The target was a RelE/ParE family toxin from a type II toxin-antitoxin system of Sphingomonas.

Target sequence: MALIWTEGAIADLEHIRRYLGAIGRGAETRLAWAAIDTARRLDAYADHPAGCHDVALLRPFVLRVHGAGPTGFVLSVRQRGGAIR

Its site combined a helix, strands and adjoining loops, with hydrophobic and charged side chains close together. The binder was a nanobody, numbered here sequentially along its chain.

Starting nanobody: DVQLVESGGGLVQPGGSLRLSCAASGRTVGFYSQGWFRQAPGKAREFVVAIPPLAKPPDAVSLEGRFTISRDNAKNTVYLQINSLRPEDTAVYYCASTDDLEGDLLREDDVWDYWGQGTLVTVSS

This is the structural model for those sequences.
Amino acid sequence: MALIWTEGAIADLEHIRRYLGAIGRGAETRLAWAAIDTARRLDAYADHPAGCHDVALLRPFVLRVHGAGPTGFVLSVRQRGGAIR
Amino acid sequence: DVQLVESGGGLVQPGGSLRLSCAASGRTVGFYSQGWFRQAPGKAREFVVAIPPLAKPPDAVSLEGRFTISRDNAKNTVYLQINSLRPEDTAVYYCASTDDLEGDLLREDDVWDYWGQGTLVTVSS
């Protein structure tokens, strides 16, 4: 399955990376590895369901992905139950 | 709301086998890490095995090769196959779900946000 990251999703990752970097404890590095690992898993996932779904990334953040046939669109990176501050 | 319901526990003889089920609602089990823990009487809850999101159901082995986690995405259900049962396997077994992908953190209770109520497995001595 081809995976396409929208500009919005890339901006979300960049915003969260800066937020985590300001907090420290290596969390921004863990986000980077989680994003790479999740992207690899999504790219290999042949039976992605149609429509929008949230997928594990790095607690409490998830990816919102839209499946459209052979293509998956990463629409956003979001926190379950809340906005990033 | 995410809910996890375990079933399949019961009384078994040593050397037997048992398959536990964890029916999930409120999230798709294939998109999250799912895991099994157990707690024997008077002991701390311990990690058994976990399966990462977006994977073919790989066999994950944790205790002497006797425990295998698997997933049926069509039924939104996670399984724990327990073989060669021993009296020390007597415990309440819990399934759990987390937004984290992998690593040693999955062995820690506090990264798992959703837990079932548990199912009792008793192995006669």
């Amino acid at each position: 399955m081809a995976l396409i990251w929208t500009e919005g999703a890339i901006a979300d990752l960049e915003h969260i990376r800066r937020y985590l970097g300001a907090i420290g404890r290596g969390a921004e590095t863990r986000l980077a590895w989680a994003a790479i690992d999740t992207a690899r898993r999504l790219d290999a996932y042949a039976d992605h369901p149609a429509g929008c779904h949230d997928v594990a990334l790095l607690r409490p953040f998830v990816l919102r992905v839209h499946g459209a046939g052979p293509t998956g669109f990463v629409l956003s990176v979001r926190q379950r139950g809340g906005a990033i501050r | 709301d995410v809910q996890l319901v375990e079933s399949g526990g019961g009384l078994v003889q040593p050397g037997g086998s048992l398959r536990l089920s964890c029916a999930a609602s409120g999230r798709t089990v294939g998109f999250y890490s799912q895991g099994w823990f157990r707690q024997a009487p008077g002991k701390a809850r311990e990690f058994v095995v976990a399966i990462p999101p977006l994977a073919k159901p790989p066999d994950a082995v944790s205790l002497e090769g006797r425990f295998t986690i698997s997933r049926d995405n069509a039924k939104n259900t996670v399984y724990l196959q327990i073989n060669s049962l021993r009296p020390e396997d007597t415990a309440v077994y819990y399934c759990a779900s987390t937004d984290d992908l992998e690593g040693d953190l999955l062995r820690e209770d506090d990264v798992w946000d959703y837990w079932g109520q548990g199912t009792l497995v008793t192995v006669s001595s």

Binder CDR1 lay against target Y45, P49 and the strand from H53 to A56. CDR2 met the helix at target R41 and L42, while CDR3 ran from target A34 and D37 across L57 to R59 and R80. All structures and binding effects below were computed, not measured.

## Variant 1: D100Y+L101P

Binder D100 lay against target R59 and hydrogen-bonded to its backbone, while L101 touched target A34, D37, A56 and L57. D100Y+L101P was expected to lower affinity greatly. No reliable pose emerged, so the new contacts were unknown. Proline restricts the backbone and may have distorted CDR3, but the two effects could not be separated.

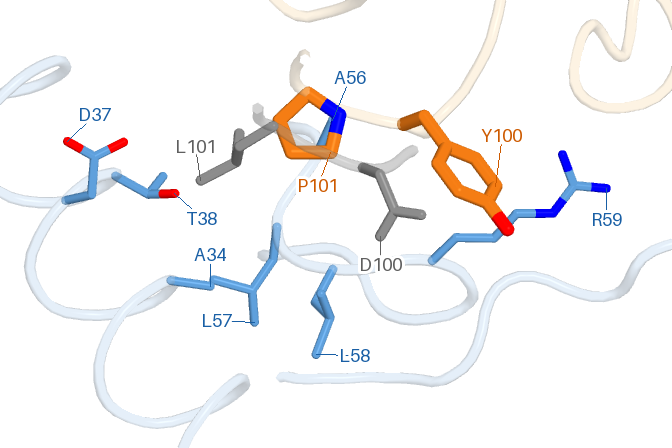
D100Y+L101P near target A34, L57 and R59, with old side chains in gray, new ones in orange and target residues in blue. The close-ups each come from a single predicted structure, whose polar contacts are dashed; some don't hold up in repeat predictions, and the text doesn't count them.

## Variant 2: F31Y+P52A

Binder F31 sat among target Y45, P49, H53 and V55, with a backbone hydrogen bond to A56. Binder P52 rested on target R41. The F31Y+P52A variant was predicted to bind worse. Its position was uncertain, and no contact explained the decline. The starting design was kept.

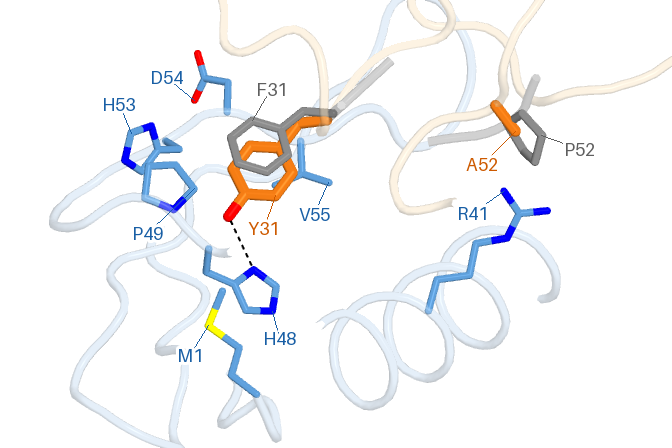
F31Y+P52A near target R41, H48, P49 and H53.

## Variant 3: T98M+D99I

Binder T98 only grazed target A56 and R59. D99 touched target R59 and V62, formed a salt bridge with R80 and paired its backbone with L57. With T98M+D99I, predicted affinity fell steeply, and the complex could not be modelled reliably. Isoleucine cannot form a salt bridge, so the lost charge was a plausible cause.

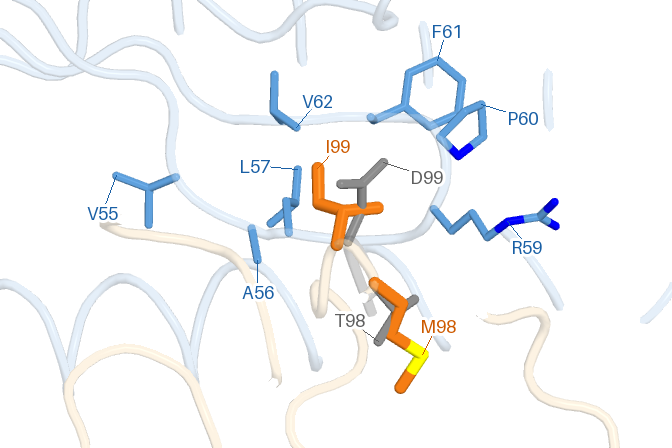
T98M+D99I overlaid on the starting pose, near target A56, L57, R59 and V62.

## Variant 4: L101V+L105F+D113P

Binder L101 lay between target A34 and L57, L105 had no steady contact, and D113 formed salt bridges with target R59 and R80. With L101V+L105F+D113P, the binder appeared in the prediction to bind far less tightly, with no dependable pose. Removing an acid from between two arginines may have hurt, as may shortening residue 101.

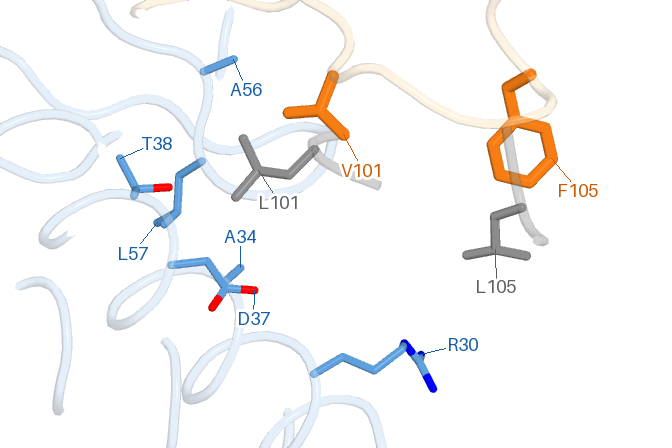
L101V and L105F, with target A34, D37 and L57.

## Variant 5: P52A+T98S

Binder P52 leaned on target R41, and T98 brushed target A56 and R59. P52A+T98S was expected to leave affinity about intact. A52 kept only a faint contact with target R41, and S98 with target A56. Both original side chains therefore seemed to contribute little, but with no gain the pair was not carried forward.

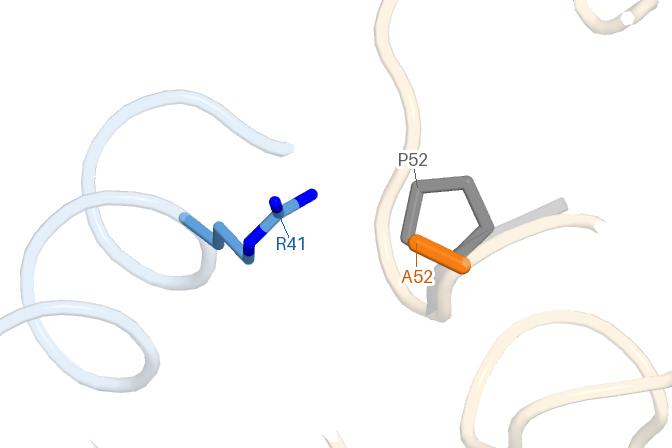
P52A beside target R41.

## Variant 6: F31P+D99S+L101R

Binder F31 hydrogen-bonded to target A56 through its backbone, D99 paired with target R80, and L101 covered target A34 and L57. The F31P+D99S+L101R variant was predicted to bind far worse and could not be placed with confidence. Proline has neither an aromatic ring nor a backbone NH, and the other mutations made CDR3 less negative beside an arginine-rich surface. Any of these could have mattered.

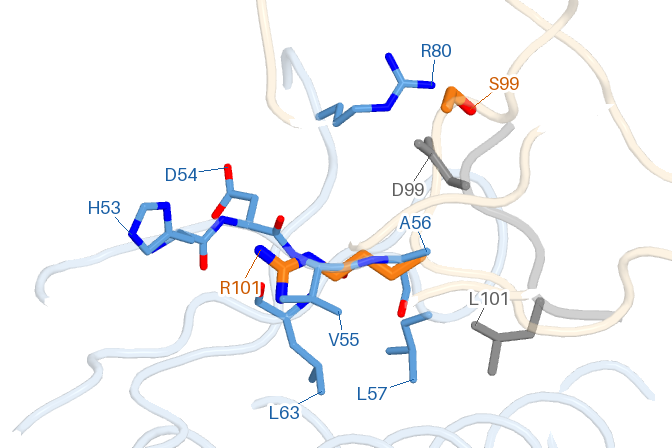
D99S and L101R overlaid on the starting pose, near target A56, L57 and R80.

## Variant 7: F31N+D113W

Binder F31 nestled against target Y45, P49, H53 and V55, and D113 bridged target R59 and R80. With F31N+D113W, computed affinity dropped sharply, leaving no trustworthy pose. The likely trouble was a double mismatch, with a small polar group facing a largely hydrophobic patch and a bulky neutral ring facing two positive charges.

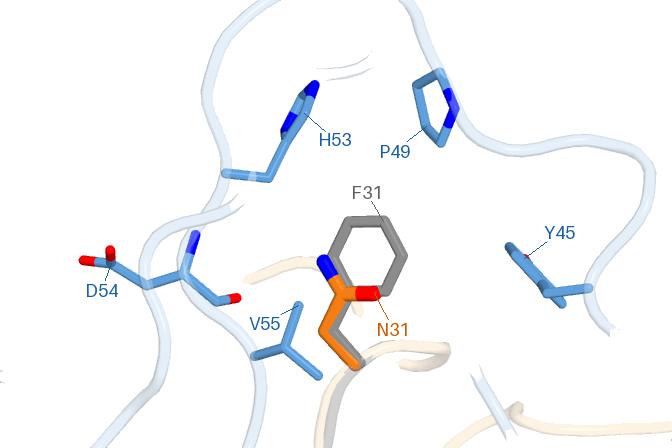
F31N overlaid on the starting pose, near target Y45, P49, H53 and V55.

## Variant 8: F31W+Y32S+L54D

Binder F31 and L54 shared target Y45 and V55, and L54 also touched target R41 and L42. Binder Y32 lay on target A56 and hydrogen-bonded to the D54 backbone. With F31W+Y32S+L54D, the modelled binder appeared to bind much less tightly, in no well-defined position. Tryptophan may have been too large, serine too short, or aspartate too costly to bury.

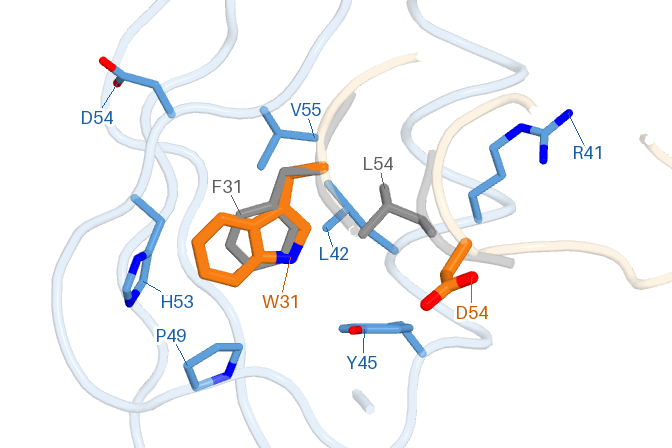
F31W and L54D overlaid on the starting pose, near target R41, L42, Y45 and V55.

## Variant 9: P52Y+D99Q+D113E

Binder P52 touched target R41, while D99 and D113 both formed salt bridges with target R80, and D113 with R59 too. P52Y+D99Q+D113E was expected to lower affinity severely, and the pose was unresolved. Glutamine removed a charge, glutamate moved one outward, and tyrosine added bulk, so no single cause could be assigned.

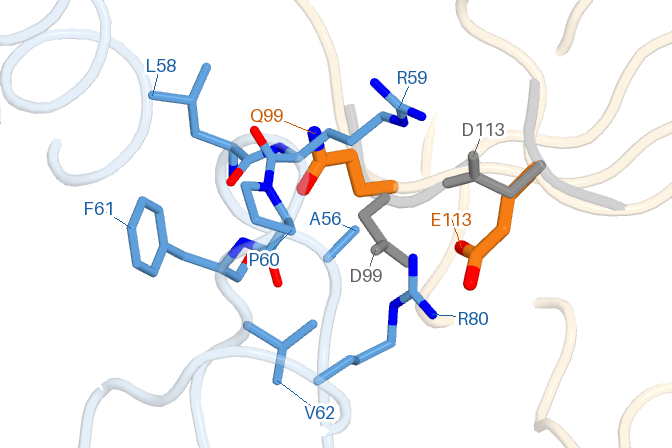
D99Q and D113E overlaid on the starting pose, near target R59, V62 and R80.

## Variant 10: P53S+V111I

Binder P53 rested on target A56 and made a backbone hydrogen bond to R41, whereas V111 hardly reached target R59. The P53S+V111I variant probably bound worse, according to the prediction. No clear pose was obtained. Losing the rigid proline may have loosened CDR2.

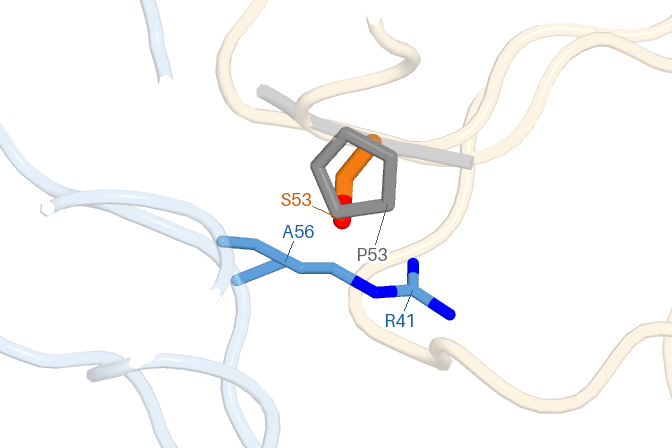
P53S near target R41 and A56.

## Variant 11: D110P+V111W

Binder D110 and V111 each made only glancing contact with target R59. With D110P+V111W, predicted affinity fell a long way, and the binder found no convincing position. Such faint contacts did not explain the loss. These residues may instead have supported the shape of CDR3.

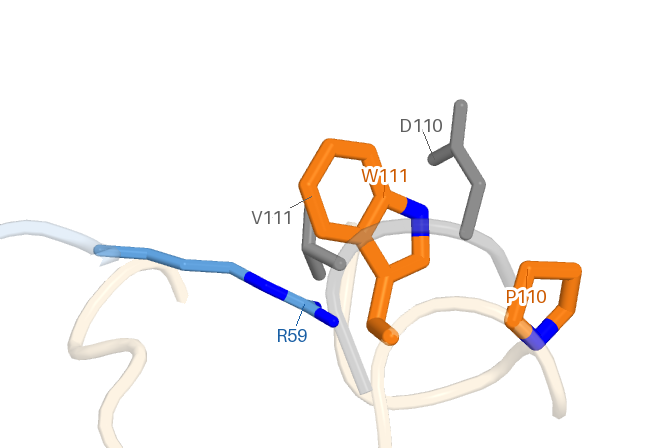
D110P+V111W near target R59.

## Variant 12: Y32Q+D100K

Binder Y32 hydrogen-bonded to the backbone of target D54 and touched A56, while D100 lay along target R59. With Y32Q+D100K, the binder was predicted to bind far less tightly, and its placement was unreliable. Lysine may have been repelled by target R59, and glutamine may have failed to replace the tyrosine's ring and hydroxyl.

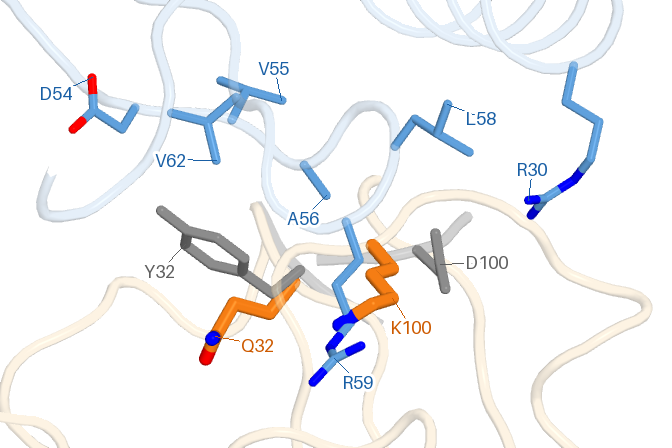
Y32Q+D100K overlaid on the starting pose, near target D54, A56 and R59.

## Variant 13: G30L+F31Y+L101Y

Binder G30 had no lasting contact, F31 touched target Y45, P49, H53 and V55, and L101 touched target A34, D37, A56 and L57. G30L+F31Y+L101Y was expected to raise affinity greatly, and it became the best design so far.

Binder L30 now covered target Y45. Y31 lay against target L42, P49, H53 and V55, kept the backbone bond to A56 and added a hydrogen bond to H48. Y101 hydrogen-bonded to the backbone of target W33 and A34 and contacted A34, D37 and R41. Elsewhere, binder T28 gained a hydrogen bond to target H53 and D113 settled against target R80. Binder P52 left target R41, P53 left target A56, and D99 lost its backbone bond to target L57.

Added nonpolar surface and new hydrogen bonds plausibly outweighed these losses. No mutation could be credited alone, and F31Y had been part of a predicted decline in variant 2.

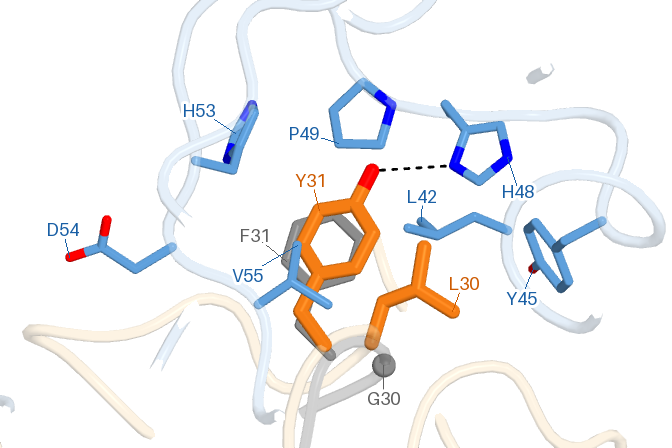
G30L and F31Y near target L42, Y45, H48, P49 and H53.

## Variant 14: L54W+D99E+D100F

In the best design so far, binder L54 touched target R41, L42 and Y45. D99 and D100 lay against target R59, and D99 paired with target R80. The L54W+D99E+D100F variant was predicted to bind much worse, without a credible pose. All three side chains grew, so crowding was possible, particularly against the target helix.

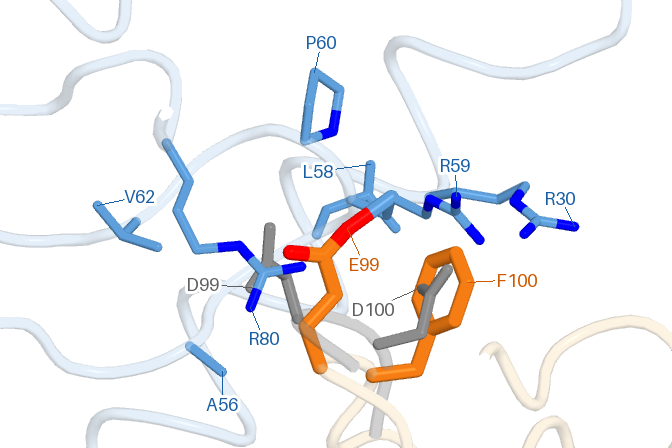
D99E and D100F near target R59, V62 and R80.

## Variant 15: R27K+L30F

Binder R27 sat near the like charge of target R80, and L30 rested on target Y45. With R27K+L30F, computed affinity fell heavily, and the pose became uncertain. Lysine kept the positive charge, while a rigid phenyl ring may have fitted against target Y45 less well than leucine.

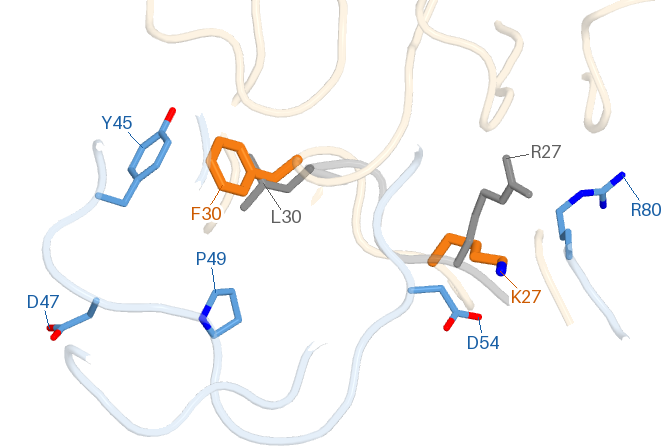
R27K+L30F near target Y45, P49 and R80.

## Variant 16: L30R+Y101F

Binder L30 covered target Y45, and Y101 hydrogen-bonded to the backbone of target W33 and A34. With L30R+Y101F, the binder appeared far less tightly bound in the prediction, and no firm pose was found. Arginine put a charge at a hydrophobic contact and phenylalanine removed a hydroxyl, but this pair could not show which mattered.

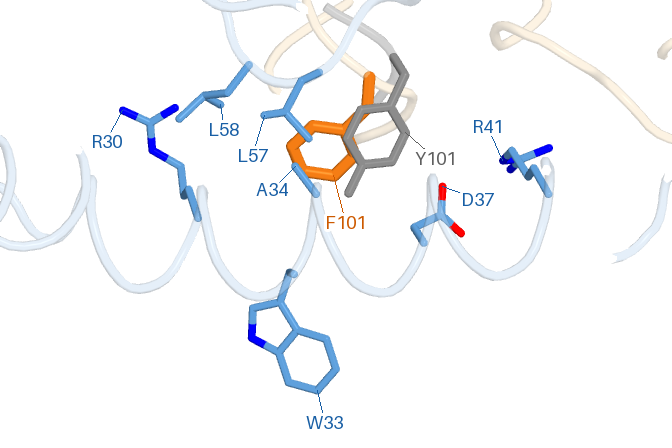
Y101F near target W33, A34, D37 and L57.

## Variant 17: Y31H+P53L+D110L

Binder Y31 touched target L42, P49, H53 and V55 and hydrogen-bonded to H48 and A56. The P53 backbone bonded to target R41, and D110 skimmed target R59. Y31H+P53L+D110L was expected to lower affinity drastically, and the binder could not be reliably positioned. Histidine may have underfilled the tyrosine's site, or the other mutations may have reshaped their loops.

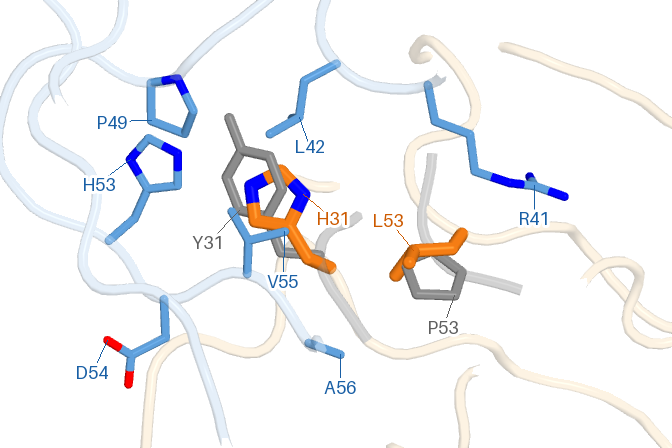
Y31H and P53L near target R41, L42, H53 and V55.

## Variant 18: L30I+L54G+D100Y

Binder L30 and L54 both touched target Y45, L54 also reached target R41 and L42, and D100 lay against target R59. The L30I+L54G+D100Y variant was predicted to bind far worse, with no settled pose. Glycine removed a whole hydrophobic side chain, which made L54G a likely but unproven cause.

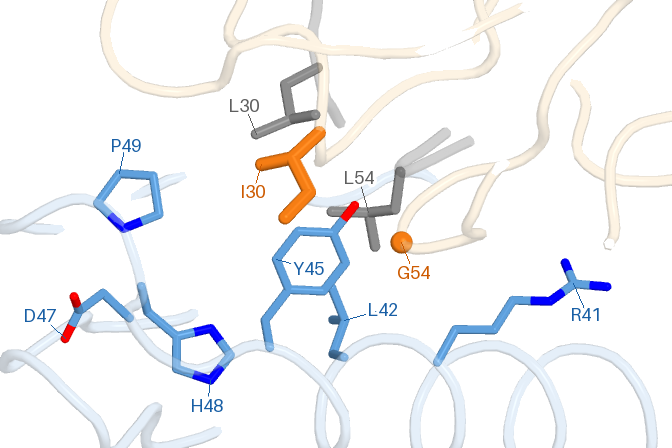
L30I and L54G near target R41, L42 and Y45.

## Variant 19: D100Y+Y101F

Binder D100 rested on target R59. Y101 touched target A34, D37 and R41 and hydrogen-bonded to the W33 and A34 backbone. With D100Y+Y101F, predicted affinity rose, and both mutations were kept.

Binder Y100 stayed on target R59, while F101 gave up the helix contacts for target L57. Binder D99 gained a salt bridge to target R59, although V111 lost a backbone hydrogen bond to it, and D113 and Y114 no longer pressed against target R80. An aromatic ring can lie favorably along an arginine, and phenylalanine suits a leucine neighbor, which may explain the gain. Both mutations had appeared in poorer variants, so those losses probably reflected their partners or context.

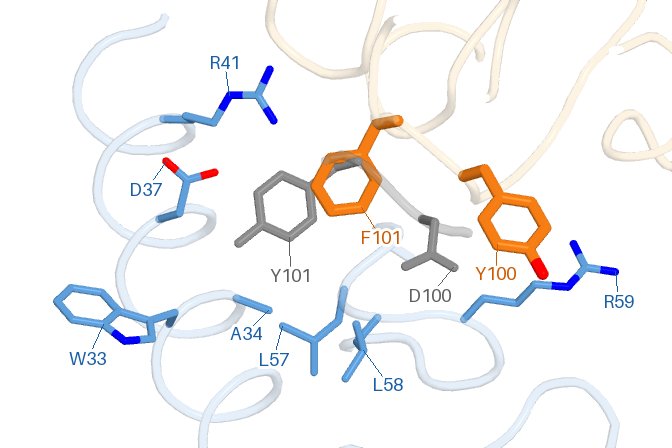
D100Y+Y101F near target A34, D37, L57 and R59.

## What the target wanted from a binder

The best design overall carried G30L, F31Y, D100Y and L101F. It was predicted to bind far better than the start, though its modelled interface was only moderately confident.

Final nanobody: DVQLVESGGGLVQPGGSLRLSCAASGRTVLYYSQGWFRQAPGKAREFVVAIPPLAKPPDAVSLEGRFTISRDNAKNTVYLQINSLRPEDTAVYYCASTDYFEGDLLREDDVWDYWGQGTLVTVSS

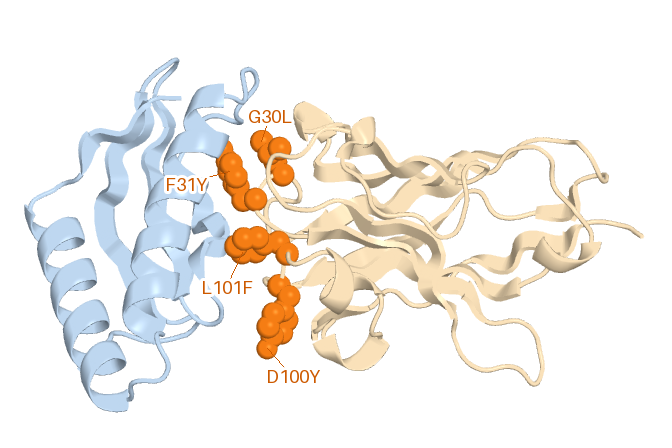
The whole final complex, with the target in pale blue, the binder in pale orange and side chains that differ from the start as orange spheres.

The predictions favored hydrophobic cover for target L42, Y45, P49 and V55, supplied by leucines at binder 30 and 54 and tyrosine at 31, which also hydrogen-bonded to target H48. Around this core, binder Y32 bonded to the backbone of target D54, T28 to target H53, the P53 backbone to target R41, and framework N73 to target Y45. In CDR3, they favored aspartates at 99 and 113 facing target R59 and R80, with tyrosine at 100 against R59 and phenylalanine at 101 against L57. Binder positions 52 and 98 tolerated smaller side chains.

The predictions disfavored variants that replaced either of those aspartates, altered Y32, P53 or L54, put charge into the hydrophobic patch, or introduced proline into CDR1 or CDR3. Because every variant combined mutations, these preferences described combinations more securely than single residues.